# Designing a minibinder against a translation initiation inhibitor

Target, translation initiation inhibitor: MTDTADHPYSPAKRVGNHIYVSGALSVDRDYQPVASRREALDAALERMTERLATAGGELRHVVKLTYFVTDLTLREEANQQFHNHFSEARPARTFLEVSRLPYGSTVEIDAIAYVGED

Starting binder, 66 residues: MRIEIEFETDEYGEREVFATVYADDEDELARMRSREGMLAMGERLEAALRANGVEFDALFVGFREQ

Modelled complex:
Amino acid sequence: MTDTADHPYSPAKRVGNHIYVSGALSVDRDYQPVASRREALDAALERMTERLATAGGELRHVVKLTYFVTDLTLREEANQQFHNHFSEARPARTFLEVSRLPYGSTVEIDAIAYVGED
Amino acid sequence: MRIEIEFETDEYGEREVFATVYADDEDELARMRSREGMLAMGERLEAALRANGVEFDALFVGFREQ
């Protein structure tokens, strides 16, 4: 079960009650890009969620999402995905249009989560 | 550099801010589209919006050449 083999550091880093996830790309486990617009968004979110879990976090703990997308018109599909997975305490989101991502990916999701007493 | 801002509320009640950042030339555009440049711009736009009392749930940033 290795999904961190090539990273120079952890796929998720916990600092106190905060968890930082980066590099959740829209690739399959062979690092081949997932082509469909919605499938790419789902692949990146699933990867982010898995990394978050290694540090003890769940989606409900996410307070900030940053999307790097090669096509900003993905907004509508991303909004549908977002509302399917987040209900009441929705995180803030920033979408940044990029020229390209590693491995030919079209989506990367970074996240900041807070796992503490509210 | 020039920035155009649009405000929208989606069907779920989320307040959306759309920022289109226009670079003056290709070199500036390339710097803006680097990972570091994009992150810095996103942070600067968030900070500026908050400093001006703009509440929002989502920020969308695109980069174009003028």
């Amino acid at each position: 079960m290795t999904d961190t083999a090539d990273h120079p550091y952890s796929p998720a880093k916990r600092v106190g009650n905060h968890i930082y996830v980066s590099g959740a790309l829209s690739v399959d486990r062979d690092y081949q890009p997932v082509a469909s617009r919605r499938e790419a968004l789902d692949a990146a979110l699933e990867r982010m969620t898995e990394r978050l879990a290694t540090a003890g976090g769940e989606l409900r703990h996410v307070v900030k999402l940053t999307y790097f997308v090669t096509d900003l018109t993905l907004r509508e599909e991303a909004n549908q995905q977002f509302h399917n997975h987040f209900s009441e305490a929705r995180p803030a989101r920033t979408f940044l249009e990029v020229s390209r991502l590693p491995y030919g990916s079209t989506v990367e999701i970074d996240a900041i989560a807070y796992v503490g007493e509210d | 550099m020039r920035i155009e801002i649009e405000f929208e509320t989606d069907e779920y009640g989320e307040r959306e801010v759309f920022a289109t950042v226009y670079a003056d030339d290709e070199d500036e555009l390339a710097r803006m589209r680097s990972r570091e440049g994009m992150l810095a711009m996103g942070e600067r736009l968030e900070a500026a919006l908050r400093a001006n009392g703009v509440e929002f749930d989502a920020l969308f940033v695109g980069f174009r050449e003028q």

All structures and binding outcomes here were predicted by computation, not measured in an assay.

## Step 1: R35P

The predicted verdict on R35P was reduced binding relative to the starting design, the initial reference. R35, in the binder's second helix, had rested against target F68 and formed salt bridges with target E108 and D110. Proline lacks that charge and can strain a helix, and the variant could not be placed reliably on the target.

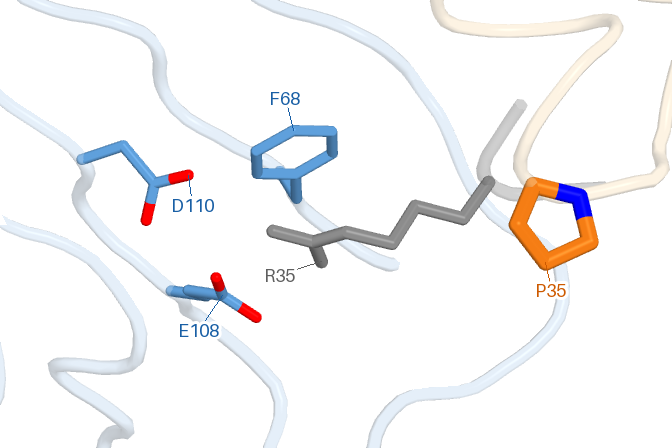
R35P near target F68, E108 and D110, with the old side chain gray, the new one orange and target residues blue. Each close-up shows one of several predicted models, with close polar atoms joined by dashes; a bond that most other predictions lack is treated as absent in the text.

## Step 2: D10E

Judged against the reference, D10E conferred essentially no change in predicted binding. D10, in the binder's first strand, had only grazed target N79 and H83. The longer glutamate reached H83 with a hydrogen bond, but that earned it no place in the reference.

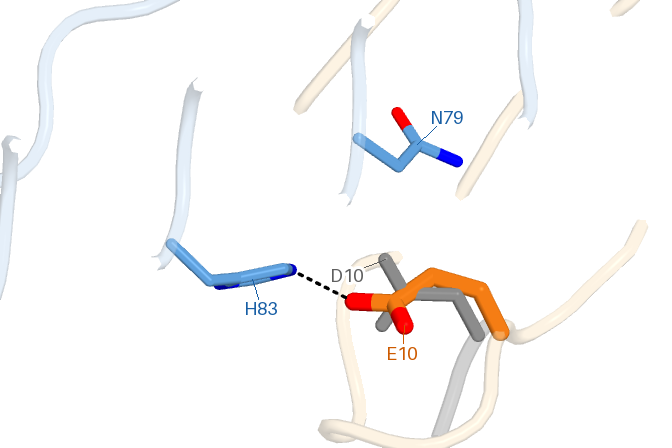
D10E with target N79 and H83.

## Step 3: Y12W

The Y12W variant's predicted binding paralleled the reference. The binder's loop tyrosine had leaned on target H83, and the larger tryptophan also covered N79 and Q80. Elsewhere, binder E8 lost its salt bridge to target R75, which may have offset the extra contact.

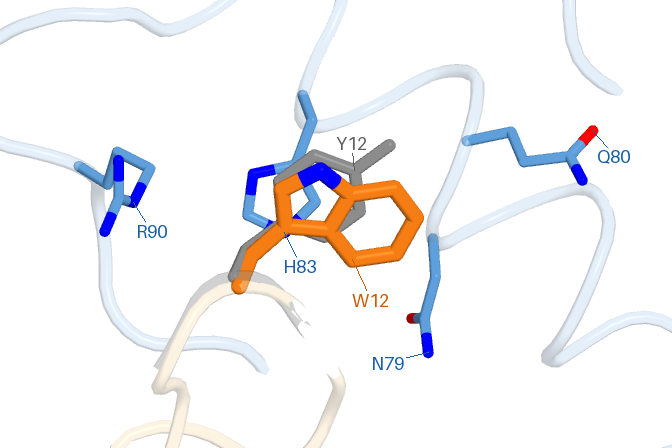
Y12W with target N79, Q80, H83 and R90.

## Step 4: F60L/V61A

The predicted verdict on F60L/V61A was greatly reduced binding. Both positions lie in the binder's third strand, where F60 had nestled against target R75 and F95. V61 had touched target L96 and made backbone hydrogen bonds to F95 and E97.

No dependable binding arrangement emerged. Shrinking two neighbouring hydrophobic side chains probably weakened the packing, though their shares cannot be separated.

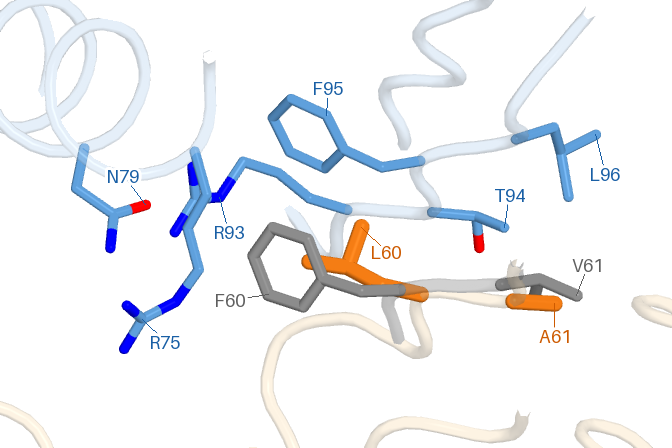
F60L/V61A laid onto the earlier design's pose, with target R75, N79 and R93 through L96.

## Step 5: A58S

Judged against the reference, A58S left predicted binding about the same. A58, in the binder's third strand, had sat against target R93. Serine kept that contact and added a hydrogen bond to it, while binder E14 gained packing against target R90. Either small residue seemed acceptable, and alanine stayed.

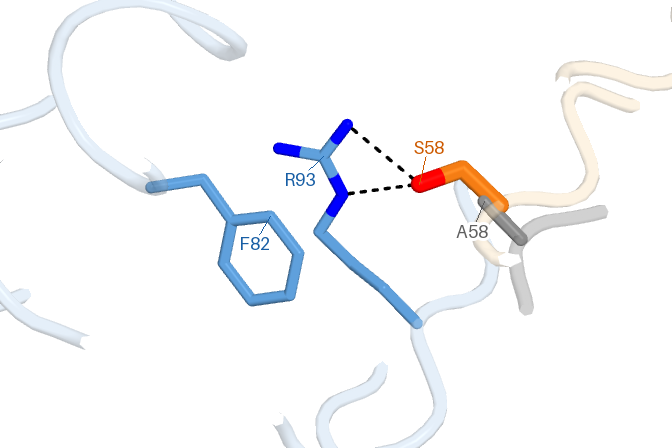
A58S with target F82 and R93.

## Step 6: R35F

The R35F variant underperformed the reference in predicted binding. Phenylalanine might in principle stack with target F68, but it cannot replace arginine's salt bridges to target E108 and D110. The modelled placement was uncertain, and a bulky nonpolar ring may be a poor fit beside those two acids.

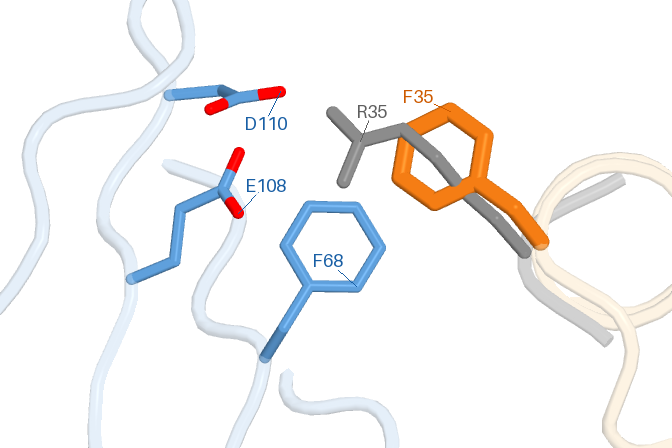
R35F with target F68, E108 and D110.

## Step 7: L39Y/L59V

The predicted verdict on L39Y/L59V was reduced binding. L39, in the binder's second helix, had contacted target F68. L59, in its third strand, had lain against target T94 with backbone hydrogen bonds to R93 and F95.

The variant's position on the target was unresolved. Tyrosine may have crowded the helix contact or valine may have been too short, but neither was tested alone.

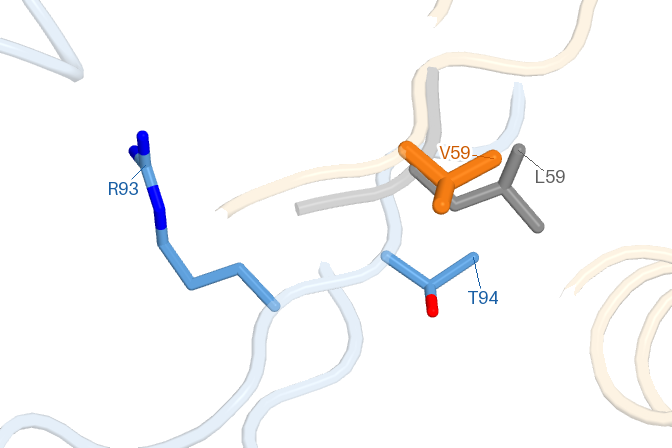
L59V with target R93 and T94.

## Step 8: F60K

Judged against the reference, F60K conferred sharply diminished predicted binding, with no trustworthy model of the complex. It replaced the ring lying against target R75 and F95 with a flexible, positively charged chain. Lost aromatic packing probably mattered, and repulsion from R75 may have added to the cost.

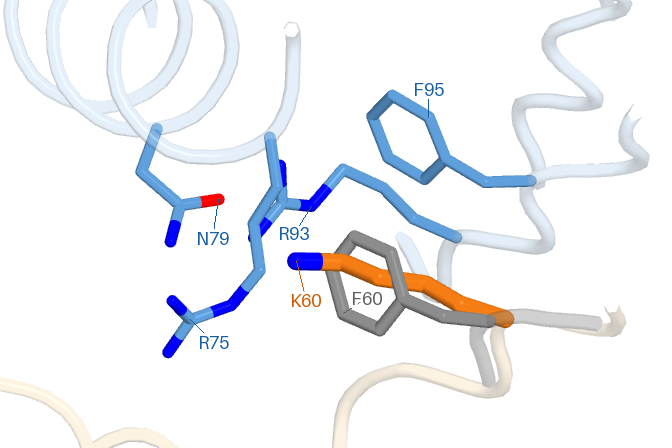
F60K laid onto the earlier design's pose, with target R75, N79, R93 and F95.

## Step 9: D10N/R35S

The D10N/R35S variant's predicted binding roughly matched the reference, which was retained. Binder N10 only brushed target R75 and N79, while S35 made no consistent contact, giving up target F68, E108 and D110. Binder Y12 gained contact with target N79, and binder M38 lost target L96. Binder E14 traded its salt bridge with target R90 for a hydrogen bond to H83.

The salt bridges of R35 were therefore dispensable, at least alongside D10N. Proline and phenylalanine may have suffered from their own shape or chemistry as well as from the missing charge.

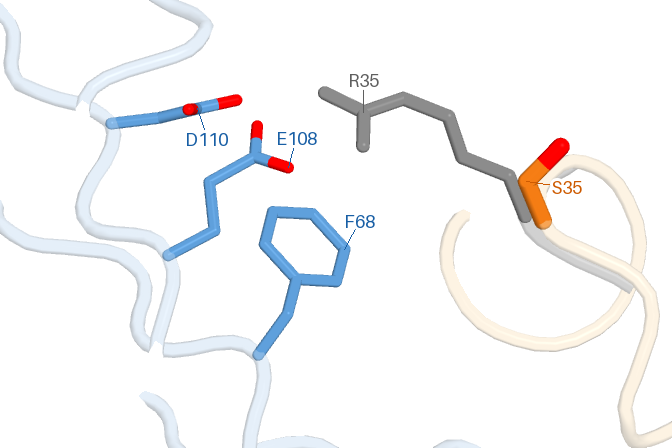
R35S with target F68, E108 and D110.

## Step 10: L59I

The predicted verdict on L59I was essentially unchanged binding, so leucine stayed. Isoleucine preserved the backbone hydrogen bonds to target R93 and F95 and the contact with T94. Its tolerance suggests that branching near the backbone, which valine shares, was no obstacle in itself.

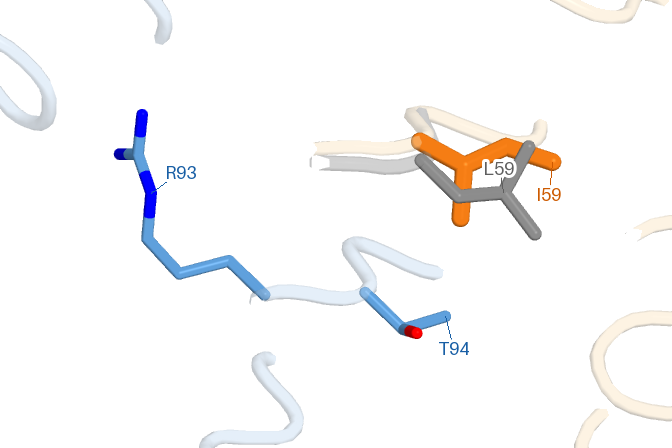
L59I with target R93 and T94.

## Step 11: F60P

Judged against the reference, F60P conferred far weaker predicted binding, and the variant could not be positioned with confidence. Proline removed the aromatic ring that had met target R75 and F95. It also fits poorly in strands, so it may have distorted the backbone pairing made by binder L59 and V61 on either side.

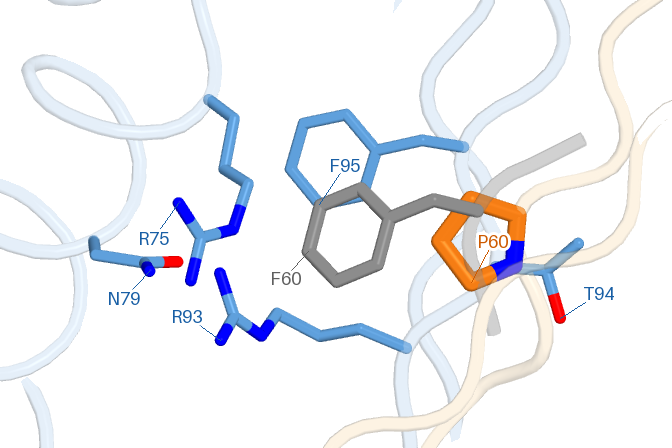
F60P laid onto the earlier design's pose, with target R75, N79 and R93 through F95.

## Step 12: L39I

The L39I variant's predicted binding was on a par with the reference. Isoleucine still met target F68, although neighbouring binder M38 lost contact with target L96. The exact shape of this aliphatic side chain seemed to matter little, and leucine was kept.

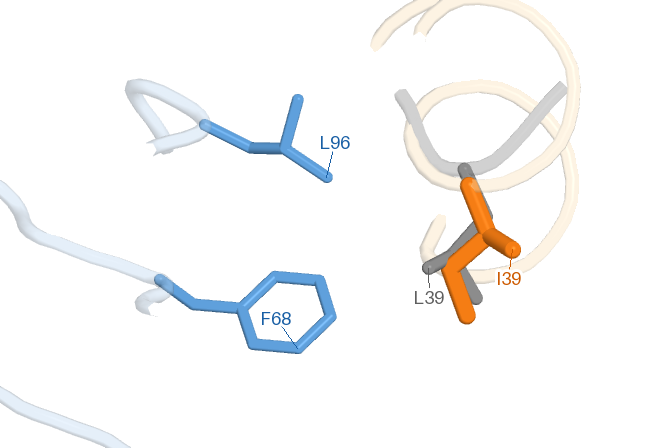
L39I with target F68 and L96.

## Step 13: E14D/F18H

The predicted verdict on E14D/F18H was improved binding, and the pair became the new reference. Both positions lie in the binder's second strand. E14 had rested against target H83 and formed a salt bridge with R90. The shorter aspartate kept the bridge and hydrogen-bonded to H83, while H18 made only glancing contact with target R75, where F18 had been in close contact.

A better-placed carboxylate is one plausible explanation, but the substitutions came together and neither can take the credit alone.

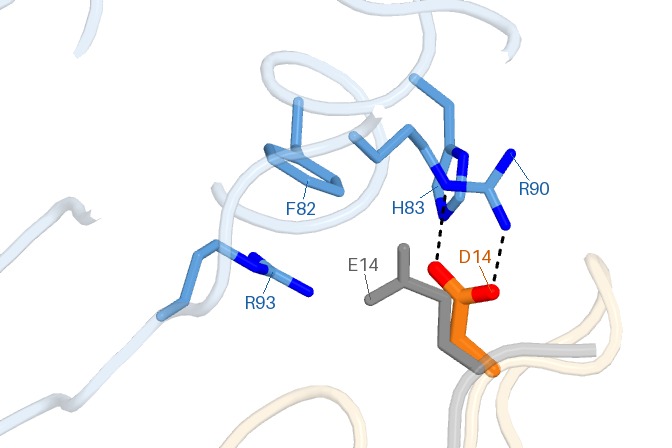
E14D with target F82, H83, R90 and R93.

## Step 14: R35P

Judged against the new reference, R35P again conferred diminished predicted binding. Proline made no sustained target contact, losing the arginine's interactions with target F68, E108 and D110. Since serine had been tolerated alongside D10N without those contacts, strain in the binder's helix may have contributed.

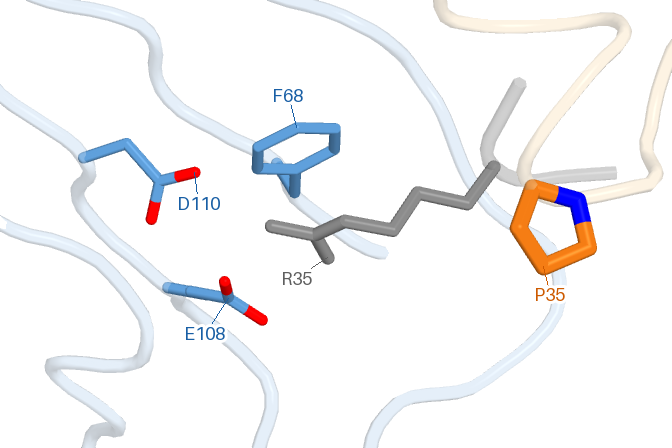
R35P with target F68, E108 and D110.

## Step 15: G62A

The G62A variant outperformed the reference in predicted binding and replaced it. This position in the binder's third strand only skimmed target L72 and E97, both before and after, so the contacts do not explain the gain. Alanine is less flexible than glycine and may have steadied the strand that pairs with the target.

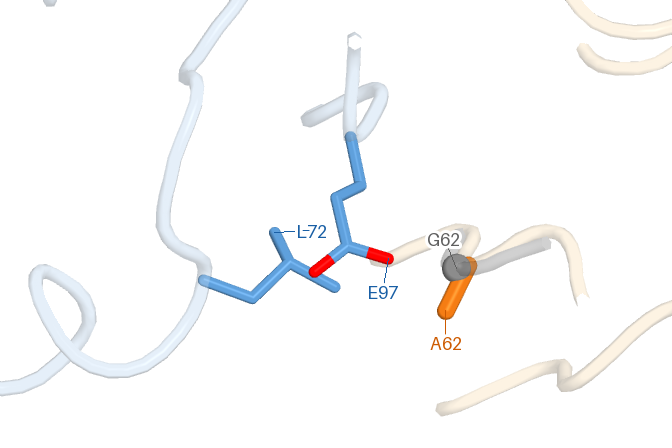
G62A with target L72 and E97.

## Step 16: M38A

The predicted verdict on M38A was greatly improved binding, and it was carried into the reference. M38, in the binder's second helix, had touched target F68, L96 and V98, whereas alanine touched only L96. However, R33 in the binder's first helix now settled against target E97 and V98 and made a backbone hydrogen bond with S99.

The bulky methionine may have been holding this part of the binder away from the target. Trimming a side chain can pay off when it lets a neighbouring segment come closer.

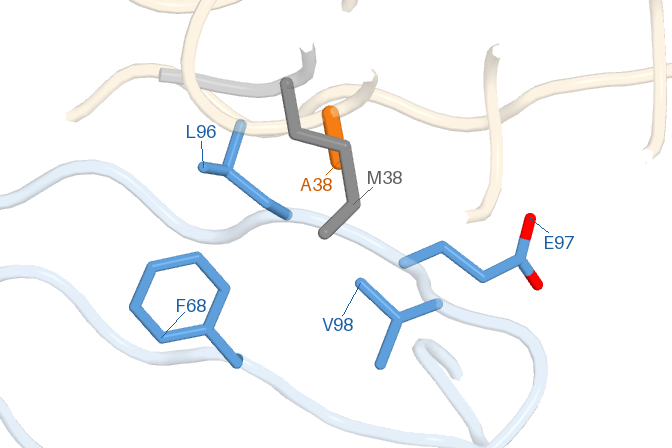
M38A with target F68, L96, E97 and V98.

## Step 17: F63R

Judged against the reference, F63R conferred much weaker predicted binding. F63, in the binder's third strand, had both lain against target E97 and hydrogen-bonded to it through the backbone. Arginine kept only the hydrogen bond and formed no salt bridge, despite the opposite charge.

Binder R33 also lost its packing against target E97, binder E46 its hydrogen bond to target T94, and binder F60 its contact with target L72. Such scattered losses suggest that the phenylalanine helped hold the wider interface in shape.

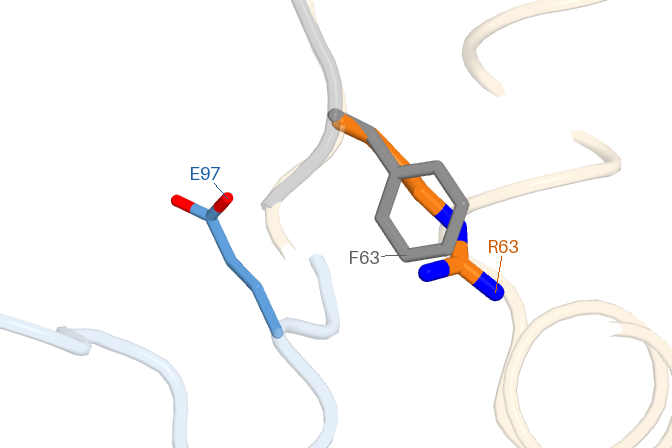
F63R with target E97.

## Step 18: L39S

The L39S variant's predicted binding paralleled the reference, so leucine remained. In this background L39 touched both target F68 and L96, while serine retained only F68. With isoleucine also tolerated earlier, the position seemed to have no strict need for leucine, or even for a hydrophobic side chain.

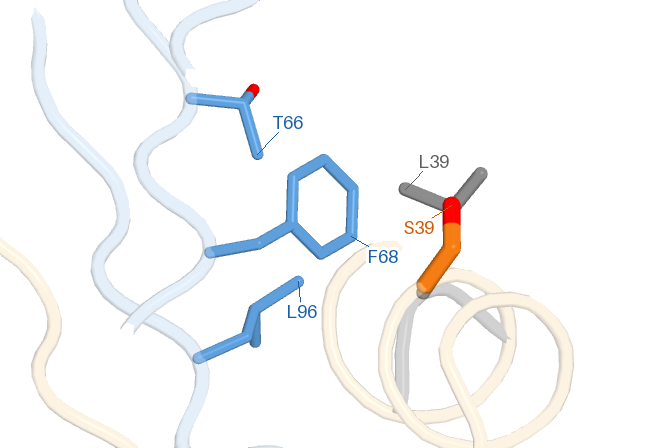
L39S with target T66, F68 and L96.

## Step 19: H18L

The predicted verdict on H18L was little change in binding, and histidine stayed. In the current reference H18 lay against target R75, and leucine did the same. Binder D14 gained a salt bridge with target R93 while binder E8 lost its bridge to target R75, changes that may have cancelled. A ring was apparently unnecessary here.

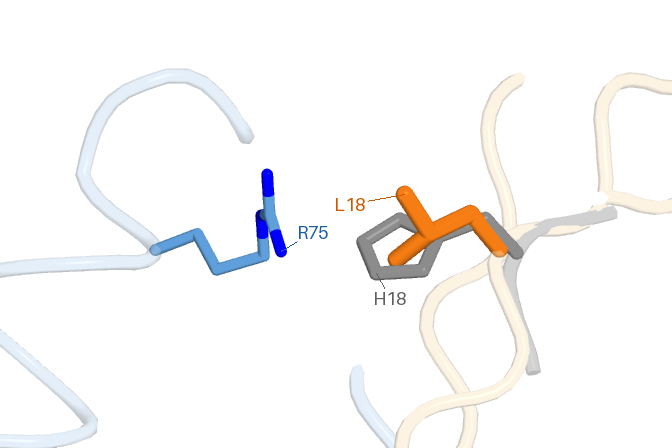
H18L with target R75.

## The final design and what the target favors

The best design carried E14D/F18H/M38A/G62A. Its predicted binding was far better than that of the starting design, and its interface was modelled with confidence.

Final binder: MRIEIEFETDEYGDREVHATVYADDEDELARMRSREGALAMGERLEAALRANGVEFDALFVAFREQ

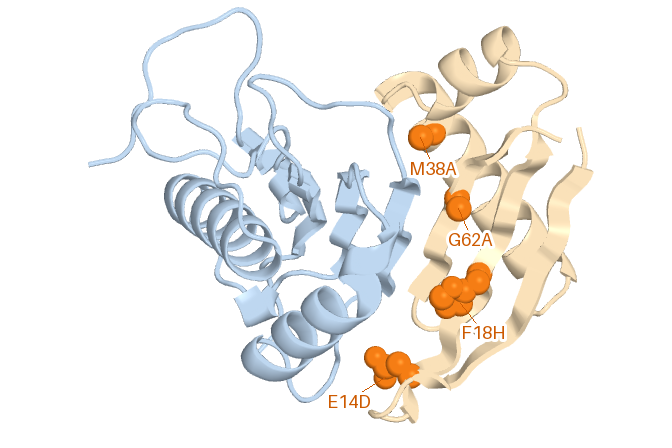
The final complex, with the target pale blue, the binder pale orange and the side chains that differ from the start as orange spheres.

The predictions favor a binder strand that pairs with target R93 through E97, using the backbone of binder D57, L59, V61 and F63. Along it they favor leucine or isoleucine at 59, phenylalanine at 60 against target L72, R75 and F95, and phenylalanine at 63 against target E97. Valine at 61 covered target L96, and alanine was preferred over glycine at 62.

On the helical side, they favor a small residue at binder position 38, which appeared to let binder R33 reach target E97 through S99. Binder R35 complemented target E108 and D110, though serine was tolerated alongside D10N. Position 39 accepted leucine, isoleucine or serine beside target F68.

The favored design also matched charges, with binder E8 and E16 meeting target R75, D14 meeting target R90, E46 meeting target K64, and R64 meeting target E97. Most of these pairs were never tested directly. Extra contacts from binder positions 10, 12 and 58 brought no clear predicted benefit.

The predictions argue against lysine or proline at binder position 60, arginine at 63, proline or phenylalanine at 35, and methionine at 38. They also disfavor the combinations F60L/V61A and L39Y/L59V.